Biochemist: The target is a CdiI immunity protein domain-containing protein from Chlorobiales, possibly just one domain of it.

Its sequence is: MPEPNPAFYCSKGITIDEIVRIYHKYCLDLNDPEEIWIEGYDEFLEYRSDIELRKAELTNALQTIVRWCDEVVLRDGLKYIEEFGEGLYDDLYRQKRYPTSHWWWYLDRIKLGTLQAPDLSKSV

The starting minibinder, 63 residues long, is: MSRSRFPISRMSKEYVKEVVALLQEAEKRPEKLSPEDAEKIEELLYEVWKDPELWDYLVELLD

Predicted starting complex, target first:
Amino acid sequence: MPEPNPAFYCSKGITIDEIVRIYHKYCLDLNDPEEIWIEGYDEFLEYRSDIELRKAELTNALQTIVRWCDEVVLRDGLKYIEEFGEGLYDDLYRQKRYPTSHWWWYLDRIKLGTLQAPDLSKSV
Amino acid sequence: MSRSRFPISRMSKEYVKEVVALLQEAEKRPEKLSPEDAEKIEELLYEVWKDPELWDYLVELLD
């Protein structure tokens, strides 16, 4: 079965550094109940998909930050999605736009064991 | 006991360097990262979002 070819969410003028900063902020908020109320938090999955599409632009520093944020998402993201973000995991939306290699869209399948969790360790 | 009595609202550059070294070591040997050191790394990453100069410094150290 062919999987979708995702398109960029963010406008052409936003830098990869800024996208990573935004993703980082969303990931910090997943763990902080006092920060759960933030504007625009529903876009973090789209921002992470843009990072993947633009991964050739990541410096060592940005890659390191993304990996640490990904650990937070893998650990805590599903709790957030299930509690606050029902529209984020609309099957009609995600399955038409994002492949399973964009695992942040499919944390529910990872929990069920029907999708393999990503290996977030660095290449040695 | 040589603890600073200043409020913990900003990280010094020296402390940031120490935590970045922990982060870089964790990148090499993630299985050896203690929960205590992981907490320091998470705190650093939380604080750098609040402070653009600290973010720039973190990026400089990691590059």

What is the site like?

Structural biologist: It is mostly helical. All structures and binding effects here are computed, and none of these binders has been made or assayed. In the starting model, the binder's first helix lies against target T64, R67 and W68. Its second reaches from target W68 to H24, K25 and L28, and its third covers target V20, R21, H24, A61, T64 and I65.

Biochemist: The start is our working design until something improves on it. What does the substitution L33M do?

Structural biologist: Binder L33, in a loop, only grazes target W68. Predicted affinity is about unchanged, so leucine stays. This candidate cannot be placed reliably on the target, leaving methionine's contacts unknown.

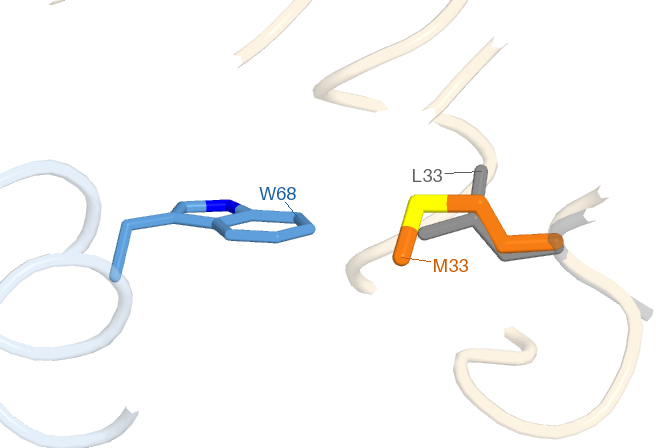
Binder L33M near target W68, with the old side chain in gray, the new one in orange and target residues in blue. Here and below, any dashes link polar atoms that lie close in one sampled model; the text counts only contacts that most of the models share.

Biochemist: Binder A26, in helix 1, also just brushes target W68. How about A26I?

Structural biologist: Predicted affinity falls. A bulky, branched side chain may not fit here, but there is no dependable model of the complex to show that.

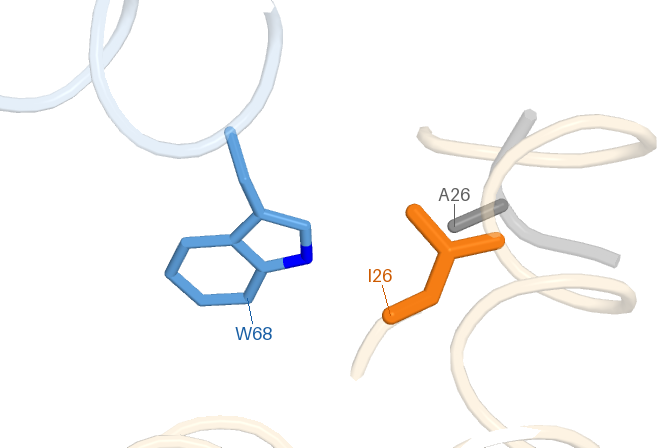
Binder A26I, shown with target W68.

Biochemist: What happens with E27D, in the same helix?

Structural biologist: Binder E27 rests on target T64, forms a salt bridge with R67 and hydrogen-bonds to W68. Predicted affinity holds roughly steady. The shorter aspartate lies against R67 and keeps the salt bridge while giving up T64 and W68, which suggests those contacts are dispensable here. Glutamate stays.

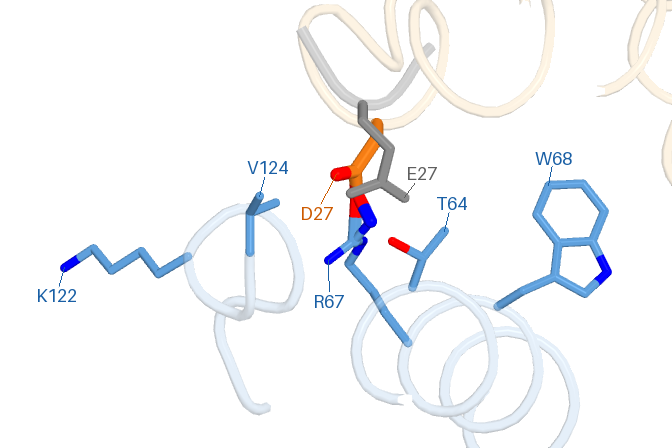
Binder E27D among target residues including T64, R67 and W68.

Biochemist: Binder L45, in helix 2, touches target W68, and its backbone hydrogen-bonds to target H24. What about L45Q?

Structural biologist: Predicted affinity increases, and this becomes the working design. Glutamine hydrogen-bonds to H24 through its side chain, which leucine cannot do. Elsewhere, binder W55 gains a hydrogen bond to target D17, binder L58 meets target W68, and binder L62 meets target I65. Binder L23 and E27 leave target T64, and binder I41 leaves target W68. The gain may reflect both the amide's bond and a closer seating of helix 3.

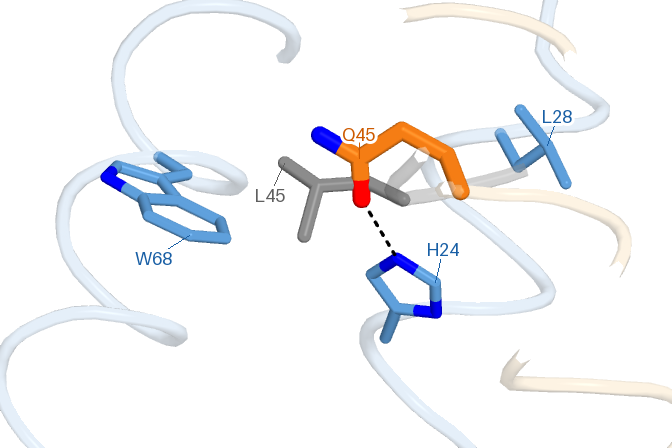
Binder L45Q with target H24, L28 and W68.

Biochemist: On that background, what does E27L do?

Structural biologist: Binder E27 now hydrogen-bonds to target W68 and sits near the like charge of target E71. The candidate is expected to be a weaker binder. Leucine lies against W68, as does binder Q45, but binder L58 and L62 lose that ring. Disturbed helix 3 packing may outweigh any relief from charge repulsion.

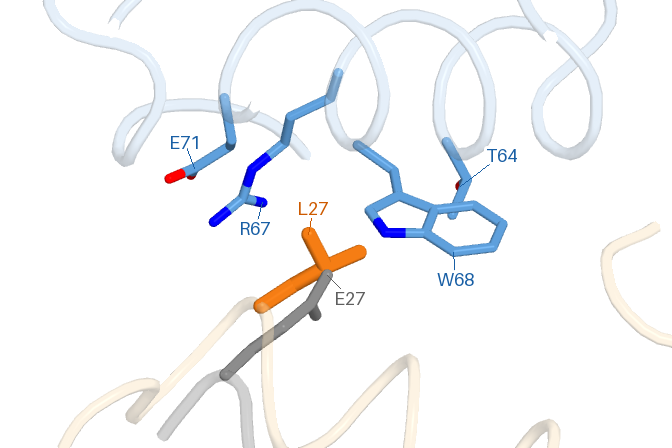
Binder L27 replacing E27 (E27L), with target T64, R67, W68 and E71.

Biochemist: Binder L62, in helix 3, nestles among target A61, T64, I65 and W68. What comes of L62A?

Structural biologist: Predicted affinity falls sharply, and no reliable bound arrangement emerges. Alanine's methyl group probably cannot fill the largely nonpolar space that leucine occupies.

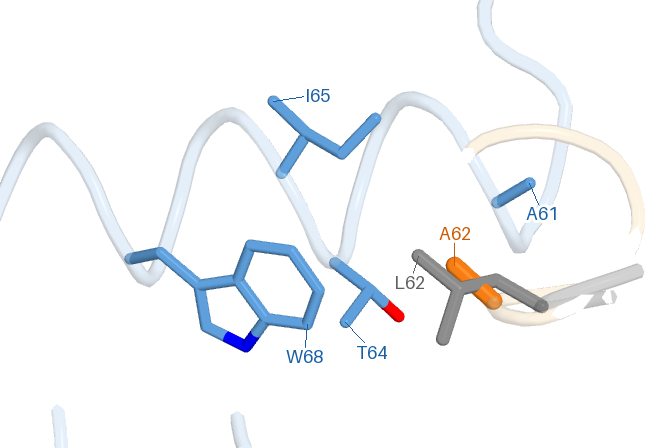
Binder L62A with target A61, T64, I65 and W68.

Biochemist: One turn away, binder L58 leans on target W68. And L58Q?

Structural biologist: It is predicted to diminish binding greatly. The binder's placement is too uncertain to read contacts from, but putting an amide into a hydrophobic cluster likely strips it of water without supplying hydrogen-bond partners.

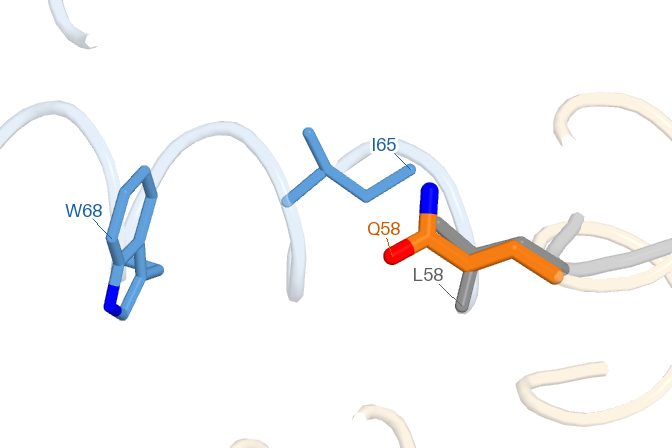
Binder L58Q beside target I65 and W68.

Biochemist: Binder E27 still has its bond to target W68 and its neighbor, target E71. How does E27S fare?

Structural biologist: Predicted affinity hardly moves, and the working design keeps glutamate. Serine also hydrogen-bonds to W68, and removing the charge brings no evident benefit. Taken with aspartate and leucine, this suggests the position prefers a polar side chain without needing a particular one.

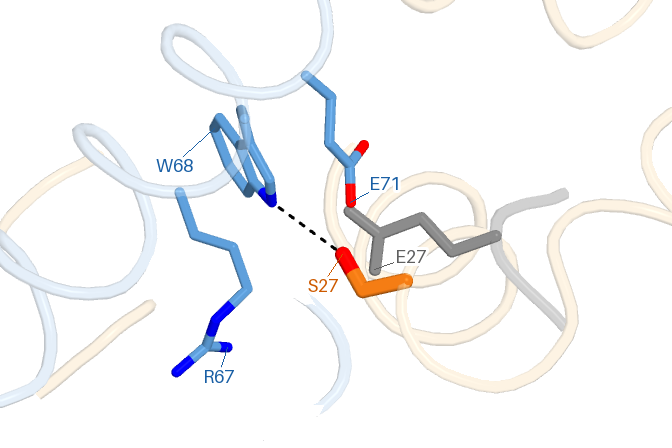
Binder E27S with target R67, W68 and E71.

Biochemist: Binder P52, in helix 3, makes only glancing contact with target R21. What about P52K?

Structural biologist: Predicted affinity rises, so K52 joins Q45 in the working design. Lysine lies along R21. Both are positive, but their long hydrocarbon stems can touch while the charges stay apart, and the nearby acidic target D17 may help.

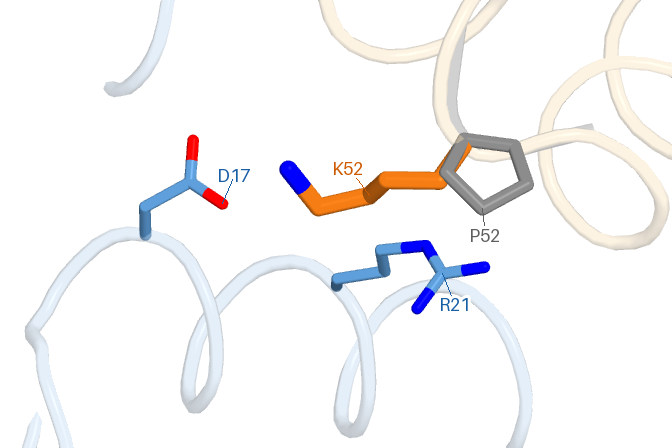
Binder P52K with target D17 and R21.

Biochemist: In helix 2, binder Y46 rests against target L28. Does Y46M change anything?

Structural biologist: Binding is expected to be much the same, and tyrosine is retained. Methionine also covers L28, so either side chain seems to offer enough nonpolar surface.

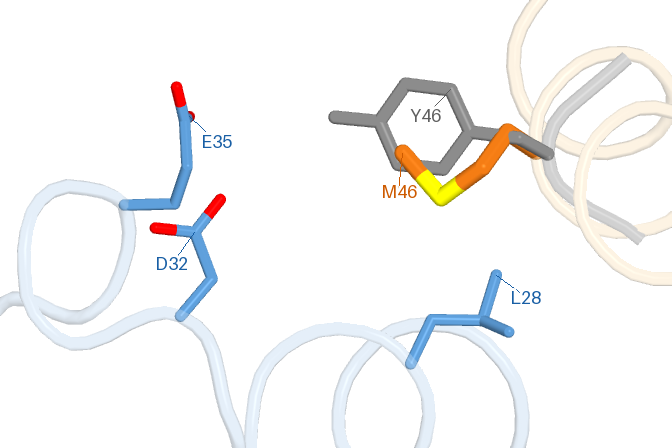
Binder Y46M with target L28, D32 and E35.

Biochemist: And R3K, at a binder loop position with no consistent target contact?

Structural biologist: Predicted affinity stays level, so arginine remains. Lysine finds no lasting partner either, as one might expect of a conservative substitution away from the site. Binder E27 picks up packing against target W68, to no apparent effect.

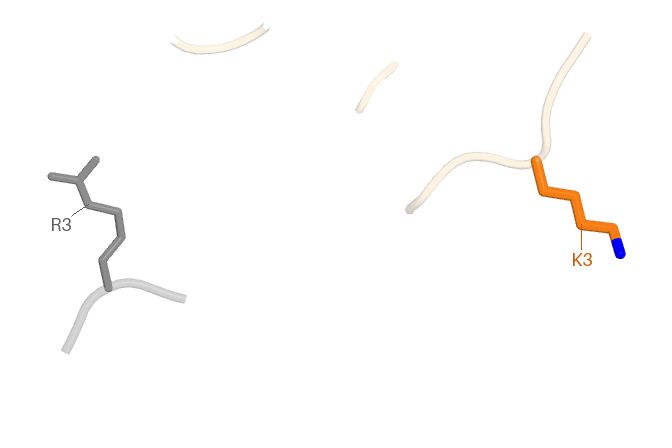
Binder R3K, with the old binder overlaid on the new pose and no target residue near enough to draw.

Biochemist: Suppose Q45L and L58E come together.

Structural biologist: Binder Q45 contacts target H24 and L28, while binder L58 contacts target W68. This candidate is expected to be a far weaker binder, and its position on the target is unresolved. It both undoes a favorable substitution and puts a charge at a hydrophobic contact. Either could hurt, and their shares cannot be separated.

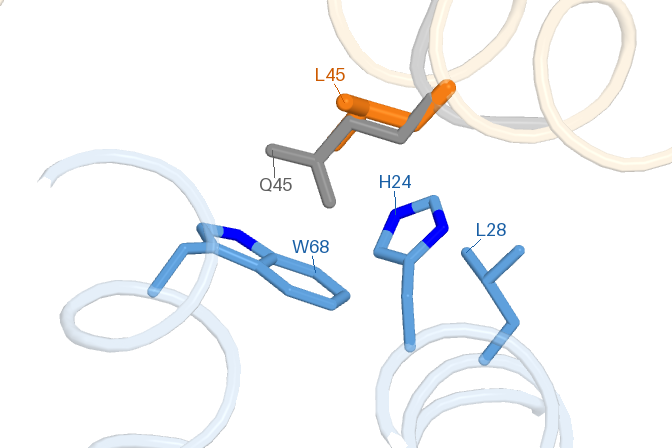
Binder Q45L with target H24, L28 and W68.

Biochemist: What about W49N paired with D63N?

Structural biologist: Binder W49, in helix 2, lies over target R21 and K25, with a backbone hydrogen bond to R21. Binder D63, at the chain's end, touches target A61 and bonds to its backbone. The pair is predicted to boost binding, and both enter the working design.

N49 keeps the backbone bond, adds side-chain hydrogen bonds to target H24 and the R21 backbone, and fits against target H24, K25 and L28. N63 only skims target T59, N60 and A61, while binder L58 gains target I65. A compact amide plausibly suits the polar groups around H24, but neither substitution appears alone, so the credit belongs to the pair.

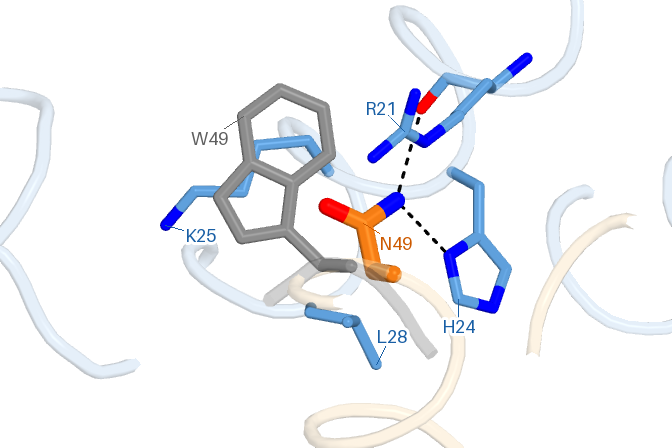
Binder W49N with target R21, H24, K25 and L28.

Biochemist: Binder A38, in helix 2, has no regular partner on the target. What does A38E do?

Structural biologist: Predicted affinity decreases. Glutamate has no regular partner either, so the contacts do not explain the loss.

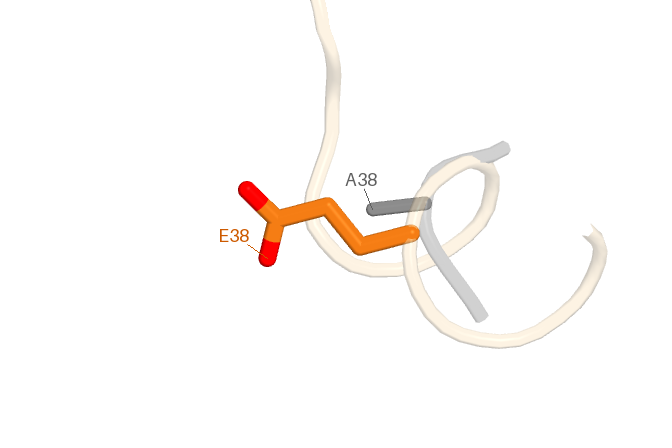
Binder A38E, with no target residue within drawing range.

Biochemist: And A26D together with A38E? Neither binder alanine consistently touches the target in the working design.

Structural biologist: That combination is predicted to diminish binding. D26 touches target W68 and hydrogen-bonds to it, while E38 stays out of contact. The new bond is evidently not enough, and since A38E is unfavorable alone, this candidate says little about aspartate's own effect.

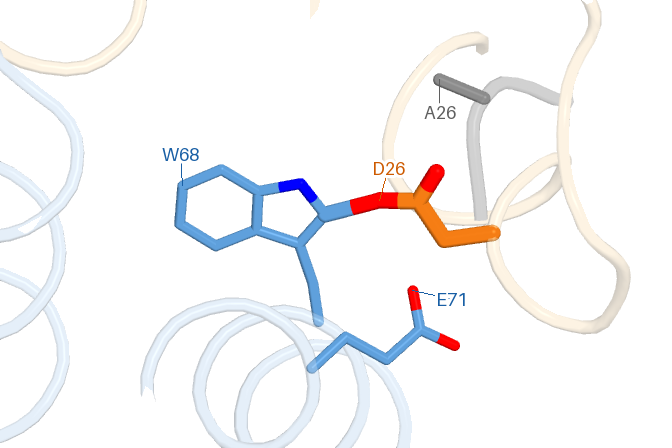
Binder A26D with target W68 and E71, the old binder overlaid on the new pose.

Biochemist: What if A26D comes with K17R instead? Binder K17 is also in helix 1 and also lacks a stable target contact.

Structural biologist: Predicted affinity falls here too. Neither new residue settles against the target, although binder Y46 gains contact with target K25 and a hydrogen bond to the backbone of target D29. Those gains offer no reason for the decline.

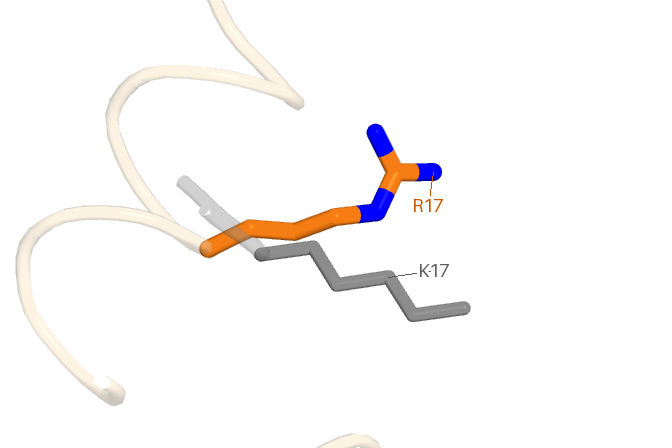
Binder K17R, with no target residue close enough to show.

Biochemist: Then what does A26D do by itself, replacing that same uninvolved alanine?

Structural biologist: It is expected to give a weaker binder, so it could contribute to both paired results. Aspartate just grazes target R75, and binder Y46 gains target K25. With isoleucine also unfavorable, the position may need alanine's small size and strong helix preference.

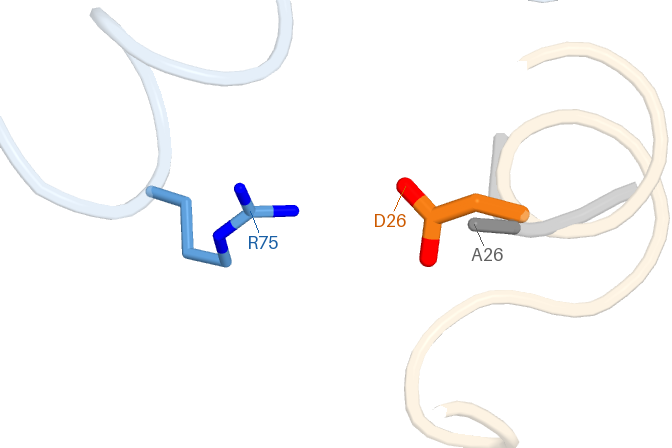
Binder A26D near target R75, the old binder superimposed on the new pose.

Biochemist: How does A26D fare with Y46V?

Structural biologist: Binder A26 has no steady partner, but in the working design binder Y46 covers target L28 and hydrogen-bonds to its backbone and to target D29. Predicted affinity decreases. D26 makes no lasting contact, valine scarcely reaches L28, and binder Q45 loses L28 too. Valine looks too short for this role, though A26D alone could account for the result.

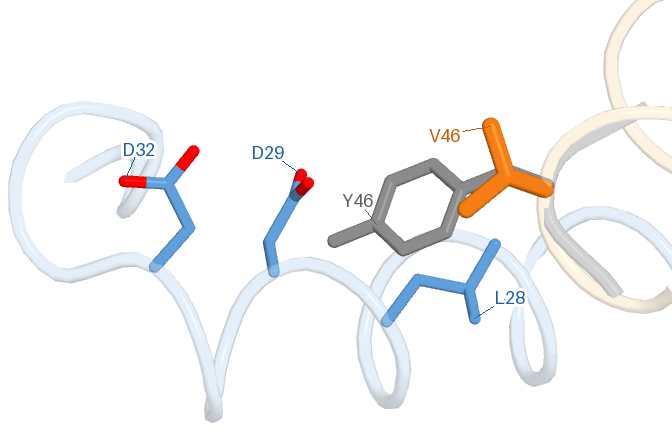
Binder Y46V with target L28, D29 and D32.

Biochemist: The binder's own V20, in helix 1, has no persistent target contact. What about V20A?

Structural biologist: The substitution is predicted to diminish binding. Alanine also stays off the target, yet binder E27, L58 and L62 all lose their contacts with target W68, while binder Y46 gains a bond to the target D29 backbone. Valine may brace the binder's helices from within, holding those side chains in place.

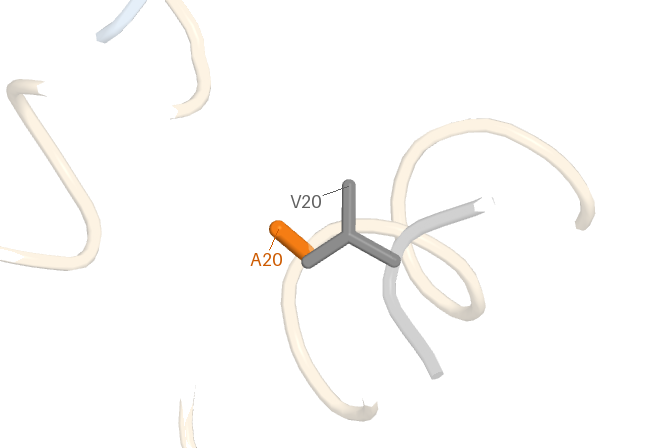
Binder V20A, with no target residue near enough to appear.

Biochemist: Which design comes out best overall?

Structural biologist: The one carrying L45Q, W49N, P52K and D63N. It is expected to be a much stronger binder than the start, and its interface is modelled with confidence.

Its sequence is: MSRSRFPISRMSKEYVKEVVALLQEAEKRPEKLSPEDAEKIEELQYEVNKDKELWDYLVELLN

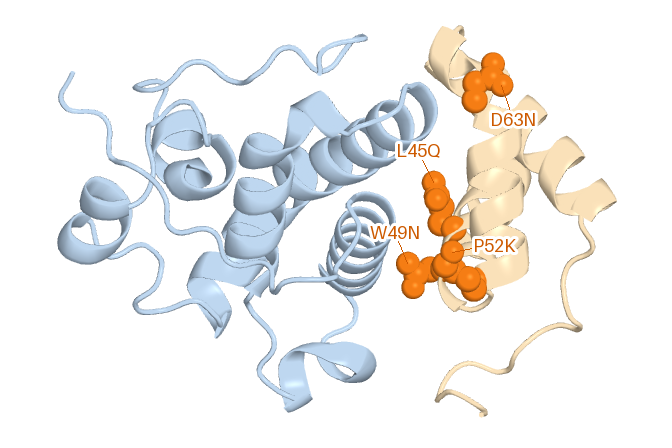
The whole final complex, with the target in pale blue, the binder in pale orange and side chains that differ from the start as orange spheres.

Biochemist: So what does this target want from a binder?

Structural biologist: The predictions favor a hydrophobic center with well-matched polar groups beside it. Binder L58 and L62 cover target I65 and W68, with L62 extending to target A61 and T64, and both positions appear to need a sizable nonpolar side chain. Binder L23 also meets W68, and binder W55 spans target V20, R21, H24 and I65 while bonding to D17, though no candidate varies either position.

Around target H24, the favored design has hydrogen-bonding amides at binder positions 45 and 49, the latter supported only together with D63N. Lysine at binder 52 lies along target R21 and, in the final model, forms a salt bridge with target D17. Binder 46 can cover target L28 with tyrosine or methionine, and binder 27 accepts several polar residues near target R67 and W68.

The predictions argue most strongly against shrinking binder L62 or making L58 polar. They also disfavor leucine at binder 27, isoleucine or aspartate at 26, glutamate at 38 and alanine at 20, so even positions with little or no target contact deserve care.